# Tuning a helical minibinder against a universal stress protein

The target was a universal stress protein from Pseudomonadota, a member of a family that helps bacteria endure adverse conditions. The sequence used may be a single domain of it.

Target sequence: MKMLLPLDGSESSLLAVRHAIRLVREGLDASFVLANVQEPTHLYELMMTRDAAVVEEASAAAGAHALQAGAALLAEAGIACESEVATGDPSHMLVDILERYQCDAVIMSARGAGTLRAALMGSVSEALLHASPVPVTIVKADVVTEAPASQDEDE

The site spanned helices, strands and loops, and mixed a hydrophobic patch with a more polar, largely acidic surface. The starting binder was a 90-residue miniprotein that presented two helices to it.

Starting binder sequence: SRREIIRRIRETRRRMAEVQAQGSELLQEIYRRRGEIRFIRRRGDSREARREIERLEREIEELERQLQRLIERFRELFFELERLLWELAQ

Predicted complex (target, then binder):
């Protein structure tokens, strides 16, 4: 079984990696593809540099950095993984990666680096839920509050 | 007139948005092909793999030429917009 782990370098995205490790410890026979998708470059940035290769090199380095902690966690657990960095629309590129690597499922965090504090789901997670041809598991952060006034948690 | 300047600003921004959308499509096609090359390289170094990589590299070069034309067009529109905004502020 092969599973996709989208990561953006944030601590919250690592929740998916930790969940994947837990599943393997519980008996899941799987390998993983770690994926990062860099946002599309705006032409303004390319106009300023006049060299798409320079912008791409910087994006590839940022993407590799975003995957570093997740890869380290899997390596420490003795779990096989591959890594892929792409640039473009996140949901399109993640589906392309799913299909190229023939992944059977996705595990991802509900929230990413750019997720607003009031939002329960990041825009990438929501878009992938709509676009994915395979099952998607959404991993949420632990909620430590027990307050009865936590109505938003029930809705 | 100020009306004419404002109309030209709106048109210039509309054209910039169109060029940006075209550029995003080209970049996506370039990056998809680069991903394919990386995938092929990880799977071996057969004669067939080398030929496929060469084909993809040629396609990328053509897409990069198209992207350079869009970057230059975006630059021209950017300078036009800056001029119009300056004229409006006078």
């Amino acid at each position: 079984m092969k599973m996709l782990l989208p990561l953006d370098g944030s601590e919250s995205s690592l929740l998916a990696v930790r969940h994947a490790i837990r599943l393997v410890r519980e008996g899941l026979d799987a390998s993983f593809v770690l994926a990062n998708v860099q946002e599309p470059t705006h032409l303004y940035e390319l106009m300023m540099t006049r060299d798409a290769a320079v912008v791409e090199e910087a994006s590839a380095a940022a993407g590799a950095h975003a995957l570093q902690a997740g890869a380290a966690l899997l390596a420490e657990a003795g779990i096989a993984c591959e890594s892929e960095v792409a640039t473009g629309d996140p949901s399109h590129m993640l589906v392309d990666i799913l299909e190229r690597y023939q992944c059977d499922a996705v595990i991802m965090s509900a929230r990413g680096a750019g997720t607003l504090r009031a939002a329960l789901m990041g825009s990438v997670s929501e878009a992938l839920l709509h676009a994915s041809p395979v099952p998607v598991t959404i991993v949420k952060a632990d909620v430590v509050t027990e307050a009865p006034a936590s109505q938003d948690e029930d809705e | 007139s100020r009306r004419e300047i404002i109309r030209r600003i709106r048109e210039t921004r509309r054209r910039m948005a169109e060029v940006q959308a075209q550029g995003s499509e080209l970049l996506q096609e370039i990056y998809r092909r680069r991903g394919e090359i990386r995938f092929i390289r990880r799977r071996g170094d057969s004669r067939e793999a080398r030929r496929e990589i060469e084909r993809l590299e040629r396609e990328i070069e053509e897409l990069e030429r198209q992207l350079q034309r869009l970057i230059e067009r975006f630059r021209e529109l950017f300078f036009e917009l800056e001029r119009l905004l300056w004229e409006l502020a006078q």

On the target, Leu43, Tyr44, Leu46 and Met47 formed the hydrophobic patch and faced mainly the binder's second helix. The target's Glu56, Glu84, Asp96, Arg100 and Tyr101 faced the first helix.

All structures here were computed, as was every verdict on whether binding rose, fell or held steady. Each mutant was made from the working design, the best binder up to that point, and was compared with it.

## 1. Phe39 to Tyr and Phe74 to Ile

This mutant changed an aromatic residue on each binder helix. Phe39, on the first, lay against the target's Arg100 and Tyr101, while Phe74, on the second, rested on the target's His42, Leu43 and Tyr44.

Predicted affinity decreased, and the starting binder remained the working design. The mutant could not be placed reliably on the target. Isoleucine may have covered the hydrophobic patch less well than a flat ring, or the tyrosine hydroxyl may have fitted poorly, but the two effects could not be separated.

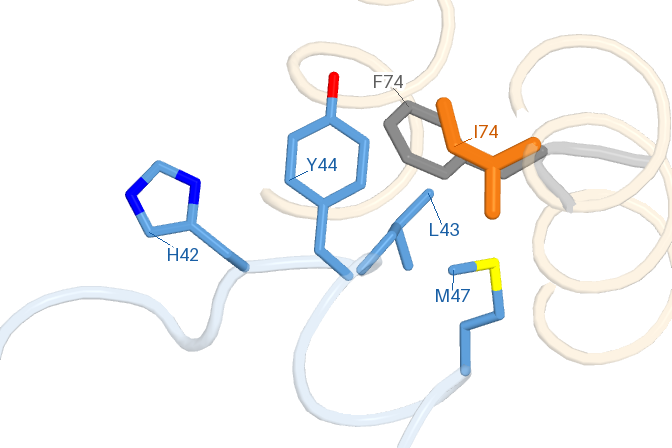
Binder Phe74 to Ile beside the target's His42, Leu43, Tyr44 and Met47, with the old side chain in gray, the new one in orange and target residues in blue. Only one of the repeated predictions is pictured each time, with dashes for its possible hydrogen bonds; some don't hold up in repeat predictions, and the text doesn't count them.

## 2. Phe39 to Leu

Here binder Phe39 alone was replaced, exchanging the ring that met the target's Arg100 and Tyr101 for a smaller aliphatic group.

The result was a predicted gain, and Leu39 entered the working design. The leucine touched only the target's Tyr101. Elsewhere, binder Ser24 reached the target's Pro40 and binder Tyr31 reached its Ala86, while binder Tyr31 and Arg34 stopped packing against the target's Glu56 and binder Arg38 lost its hydrogen bond to the target's Val85 backbone. These scattered changes suggested that the helix had settled differently, though they did not clearly explain the gain.

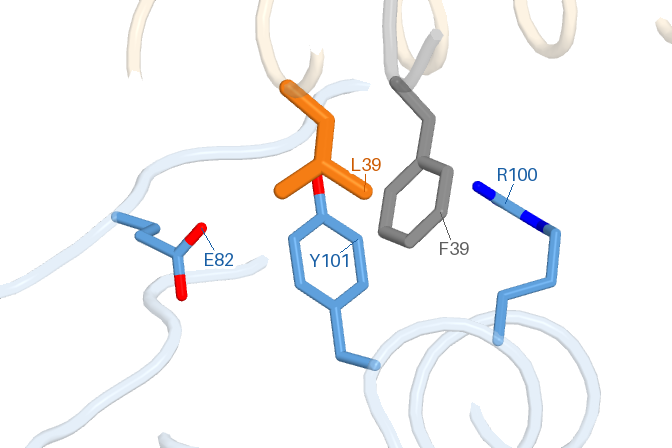
Binder Phe39 to Leu, with the target's Glu82, Arg100 and Tyr101.

## 3. Glu36 to His

Binder Glu36, on the first helix, had no consistent partner on the target. Histidine replaced its negative charge with a largely neutral ring.

Predicted binding was essentially unchanged, and the mutation was not kept. His36 only grazed the target's Arg100, so the position probably lay too far toward the rim to matter much.

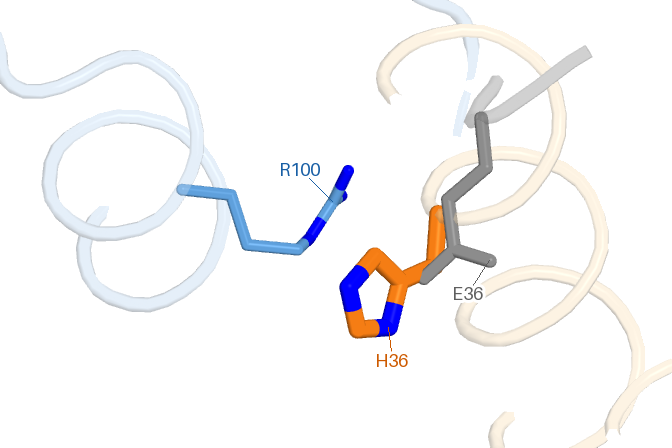
Binder Glu36 to His, with the target's Arg100.

## 4. Gln20 to Asn and Arg32 to Trp

Binder Gln20 lay against the target's His42 and Leu43 and hydrogen-bonded to the Leu43 backbone. Binder Arg32 formed a salt bridge with the target's Asp96, while sitting near the like charge of its Arg100.

The predicted loss was large, and the working design stayed as it was. No dependable bound arrangement emerged. Asparagine, one methylene shorter than glutamine, may have fallen short of the backbone, and tryptophan could not supply a salt bridge. Either change might have been responsible.

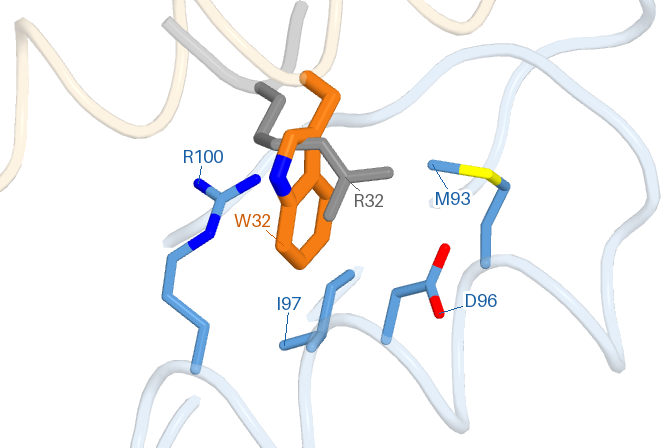
Binder Arg32 to Trp, with the target's Met93, Asp96, Ile97 and Arg100.

## 5. Met16 to Glu and Leu27 to Ile

Both mutations fell on the binder's first helix. Met16 made no lasting contact with the target, whereas Leu27 touched the target's Pro40, Thr41 and Glu56.

Predicted affinity increased greatly, and both were carried forward. Glu16 also stayed clear of the target, and Ile27 touched only its Pro40. Binder Gln28 gained a hydrogen bond to the target's Asp89 backbone and binder Arg42 gained one to its Tyr101, while binder Tyr31 left the target's Ala86. The branched isoleucine may have let the helix seat better, or glutamate may have suited an exposed position, but neither was tested alone.

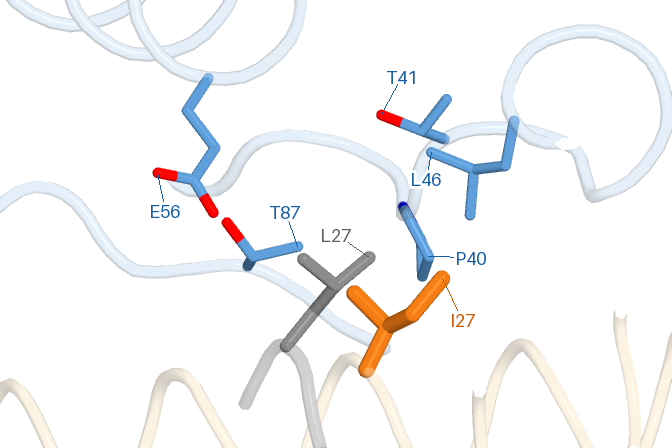
Binder Leu27 to Ile, with the target's Pro40, Thr41, Leu46, Glu56 and Thr87.

## 6. Leu39 to Phe

In the working design, binder Leu39 now touched both Arg100 and Tyr101 of the target. This mutation restored the original phenylalanine.

The predicted effect was positive, and Phe39 was retained. The ring had the same partners as the leucine, but the backbone of binder Arg32 now hydrogen-bonded to the target's Arg100. Binder Arg43 also formed a salt bridge with the target's Glu82, at the price of approaching its Lys2. Since the opposite swap had been favored earlier, the preference at position 39 apparently depended on the rest of the binder.

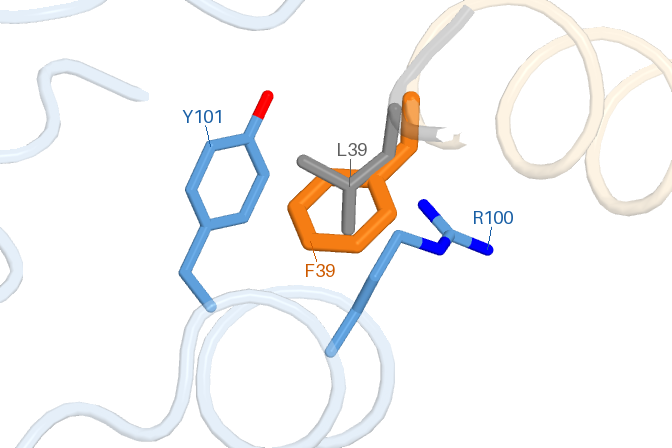
Binder Leu39 to Phe, with the target's Arg100 and Tyr101.

## 7. Tyr31 to His and Arg75 to Ala

Both binder side chains became smaller. Tyr31, on the first helix, leaned on the target's Thr87, and Arg75, on the second, lay along the target's Met47.

Together they gave a predicted gain and joined the working design. His31 kept the Thr87 contact and added a hydrogen bond to the target's Glu56, while Ala75 still touched Met47. Binder Arg42 also picked up a hydrogen bond to the target's Ser83 backbone. Histidine plausibly suited a spot offering both a surface and a carboxylate, and a methyl group seemed sufficient beside methionine, although the credit could not be divided.

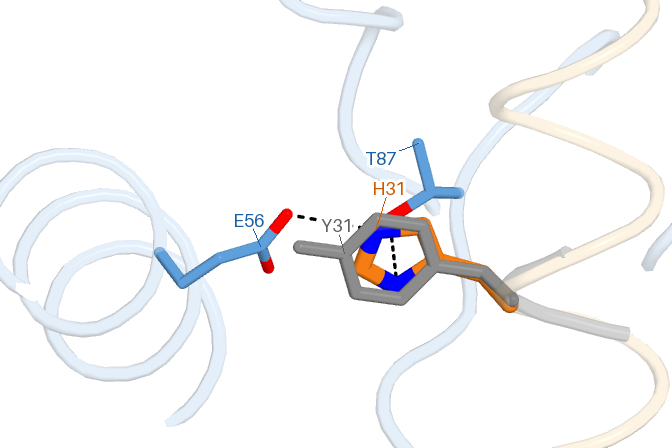
Binder Tyr31 to His, with the target's Glu56 and Thr87.

## 8. Gln20 to Tyr and Gln28 to Arg

Binder Gln20 still lay against the target's His42 and Leu43, bonded to the backbone of the latter. Binder Gln28 sat against the target's Gly88 and Met93 and hydrogen-bonded to its Asp89 backbone.

Predicted affinity fell sharply, and neither mutation was adopted. The modelling found no convincing complex. A hydrogen bond to the main chain demands the right reach and angle, which these bulkier replacements may have lacked, though their separate effects were unknown.

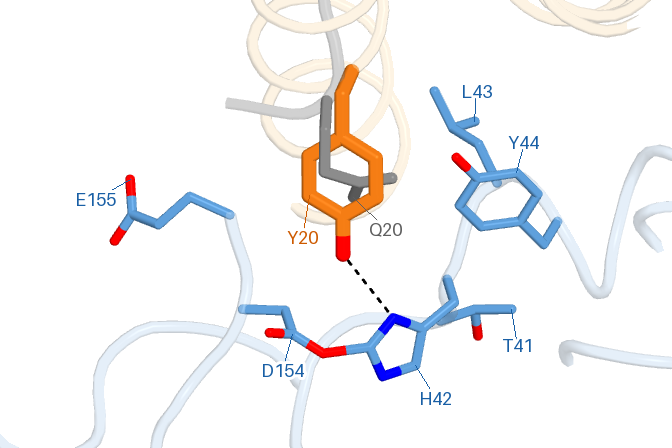
Binder Gln20 to Tyr, with the target's Thr41, His42, Leu43, Tyr44, Asp154 and Glu155.

## 9. Gly35 to Tyr

Binder Gly35, in the first helix, only brushed the target's Glu84 and Arg100. Tyrosine put a large ring where there had been no side chain.

This brought a large predicted loss, so glycine stayed. Tyr35 did pack against both target residues, but binder Arg32, a turn away, lost its packing against the target's Met93 and Asp96 and its backbone hydrogen bond to Arg100. The ring probably acted as a wedge, making local contacts while holding the helix off the surface.

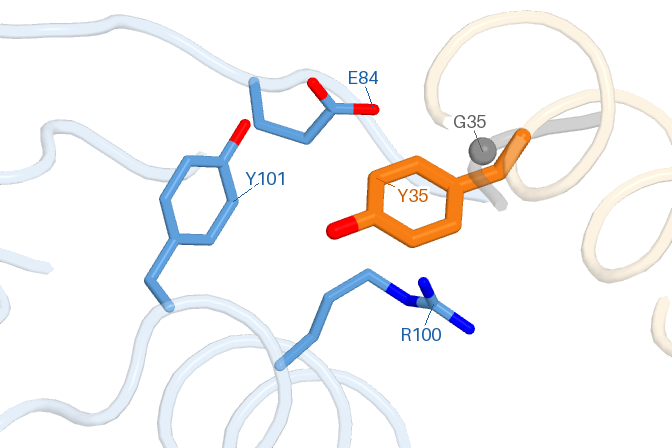
Binder Gly35 to Tyr, with the target's Glu84, Arg100 and Tyr101.

## 10. Glu36 to Met and Phe74 to Asp

Binder Glu36 now made glancing contact with the target's Arg100. Binder Phe74 covered the target's Leu43, Tyr44 and Met47.

The predicted effect was strongly negative, and both mutations were discarded. The mutant had no trustworthy docked position. Aspartate was the likelier culprit, since burying a carboxylate against hydrophobic groups is costly and position 36 had tolerated histidine, but the pairing left this unproven.

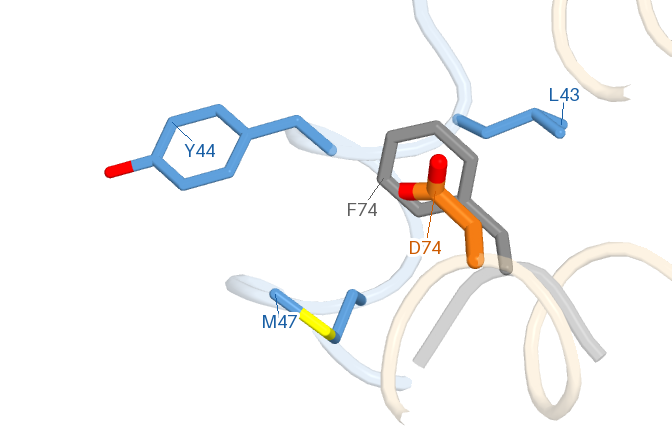
Binder Phe74 to Asp, with the target's Leu43, Tyr44 and Met47.

## 11. Gln28 to Asn

This mutation kept the amide of binder Gln28 but shortened its side chain. The glutamine touched the target's Gly88 and Met93 and bonded to its Asp89 backbone.

Predicted affinity decreased steeply, and Gln28 was kept. Asn28 retained only the Gly88 contact. Binder Ser24 also came away from the target's Pro40, and binder Arg32 lost both its contact with the target's Met93 and its salt bridge to Asp96. Glutamine's reach apparently anchored this whole stretch of helix.

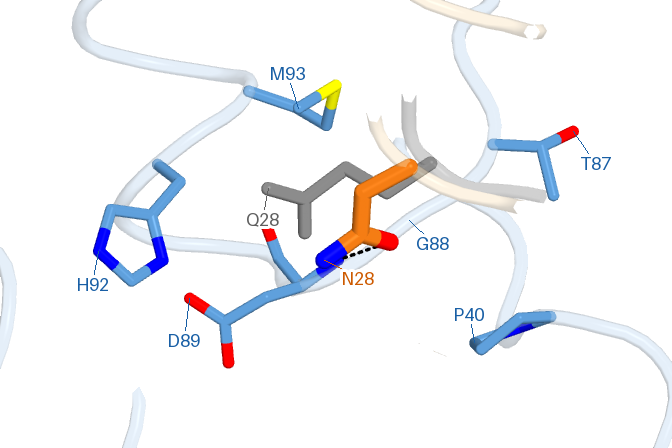
Binder Gln28 to Asn, with the target's Pro40, Thr87, Gly88, Asp89, His92 and Met93.

## 12. Arg32 to Pro

Binder Arg32 lay across the target's Met93 and Asp96, formed a salt bridge with Asp96, and hydrogen-bonded through its own backbone to the target's Arg100.

Proline produced a large predicted loss and was not carried forward. Pro32 touched only Met93. Binder Ser24, Gln28 and Arg42 also lost contacts with the target's Pro40, Met93 and Ser83, respectively. Besides removing the charge, proline lacks the amide hydrogen that a helix needs, so distortion may have spread the damage.

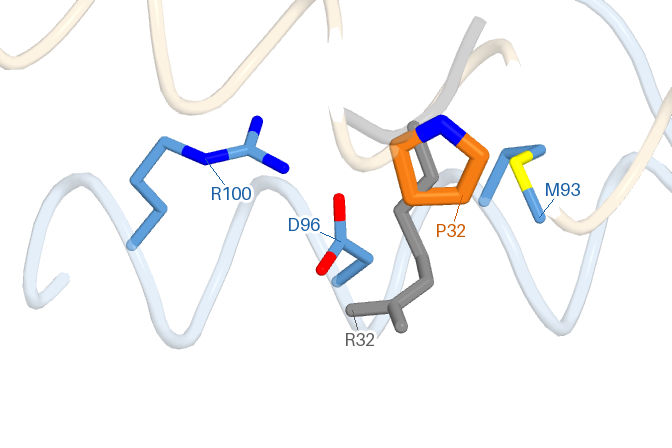
Binder Arg32 to Pro, with the target's Met93, Asp96 and Arg100.

## 13. Ile27 to Thr

Binder Ile27 rested against the target's Pro40. Threonine has the same branching but is smaller and more polar.

The predicted effect was negative, leaving Ile27 in the working design. Thr27 still touched Pro40, so no lost partner accounted for the decline. Possibly it offered less hydrophobic surface to the proline ring.

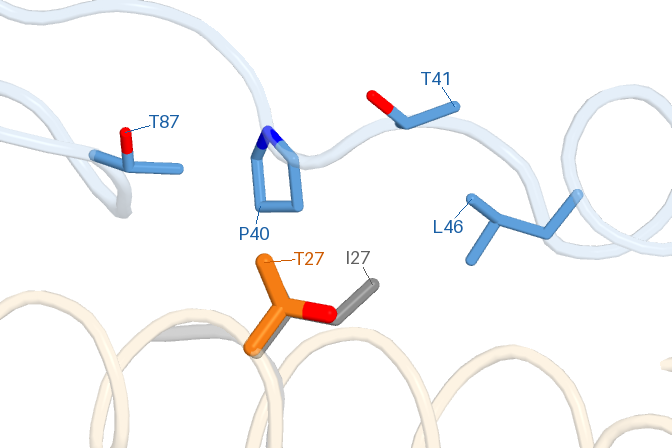
Binder Ile27 to Thr, with the target's Pro40, Thr41, Leu46 and Thr87.

## 14. Glu36 to Gly

This mutant removed the side chain of binder Glu36, which only skimmed the target's Arg100.

Predicted affinity held about level, and the working design kept its glutamate. Gly36 made similarly marginal contact with Arg100. Together with the histidine result, this suggested that the side chain contributed little.

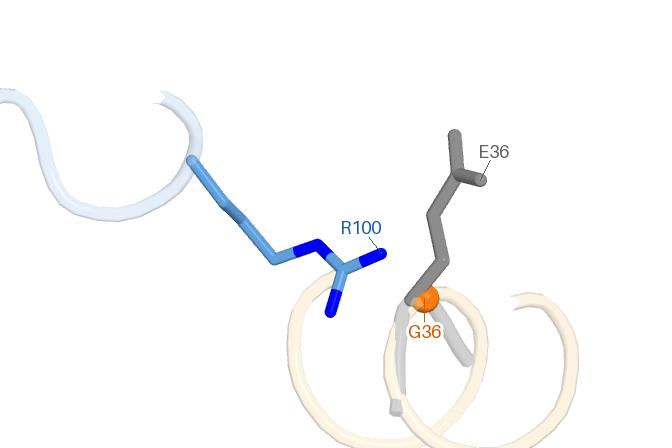
Binder Glu36 to Gly, with the target's Arg100.

## 15. Ser24 to Leu and Ala75 to Ile

Two small binder residues were enlarged. Ser24 sat against the target's Pro40, and Ala75 against its Met47.

A large predicted loss followed, and neither mutation was kept. No binding mode could be assigned with confidence. Leucine may have crowded the target's Pro40 loop. Position 75 had earlier accommodated a long, flexible arginine, so any trouble there more likely came from isoleucine's branching than from its size. The two contributions remained unresolved.

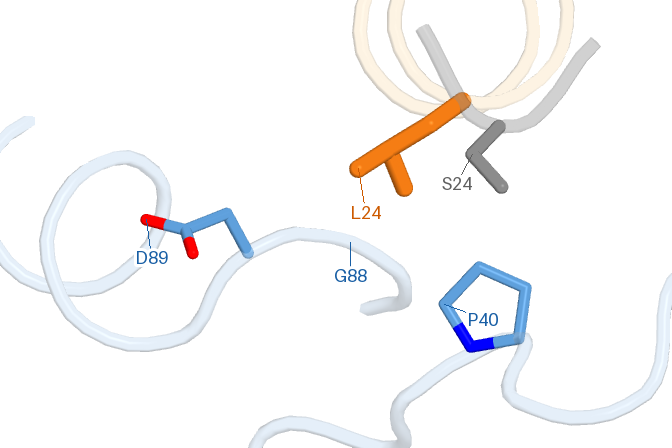
Binder Ser24 to Leu, with the target's Pro40, Gly88 and Asp89.

## The resulting design

The best design overall was mutant 7, which differed from the start by Met16 to Glu, Leu27 to Ile, Tyr31 to His and Arg75 to Ala. Its predicted affinity was far higher than that of the starting binder, and its interface was modelled with confidence.

Final binder sequence: SRREIIRRIRETRRREAEVQAQGSELIQEIHRRRGEIRFIRRRGDSREARREIERLEREIEELERQLQRLIERFAELFFELERLLWELAQ

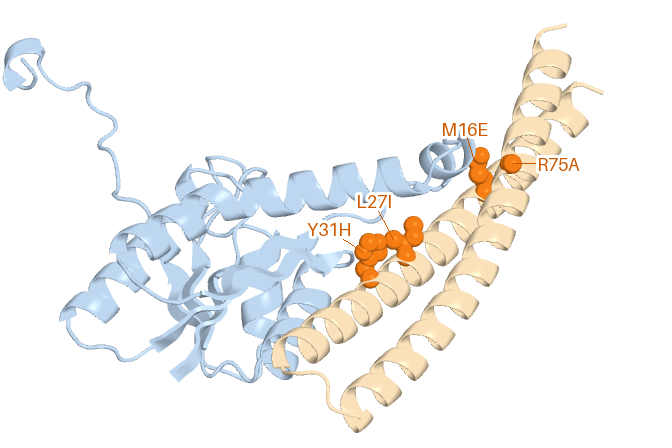
The whole final complex, with the target in pale blue, the binder in pale orange and the side chains that differ from the start as orange spheres.

## What this target wants from a binder

The predictions favored a hydrophobic face on the binder's second helix, with Ile71, Phe74, Ala75 and Phe78 covering the target's Leu43, Tyr44, Leu46 and Met47. Both replacements of Phe74 fared worse, though each came with another mutation.

On the first helix, they favored polar side chains of the right length. Binder Gln20 and Gln28 reached the target's backbone at Leu43 and Asp89, with the clearest evidence for Gln28, and binder His31 bonded to the target's Glu56. Binder Arg32, Arg34 and Arg43 paired with the target's Asp96, Glu56 and Glu82, respectively, and binder Arg38 and Arg42 shared its Glu84. Of these arginines, only Arg32 was mutated.

The predictions also favored hydrophobic Ile27 against the target's Pro40, and phenylalanine or leucine at binder position 39, depending on context, against its Tyr101. Binder position 36 tolerated both histidine and glycine. They argued against bulk at binder position 35, a shortened amide at 28, proline at 32 and, less certainly, a large side chain at 24 or an acidic group facing the hydrophobic patch.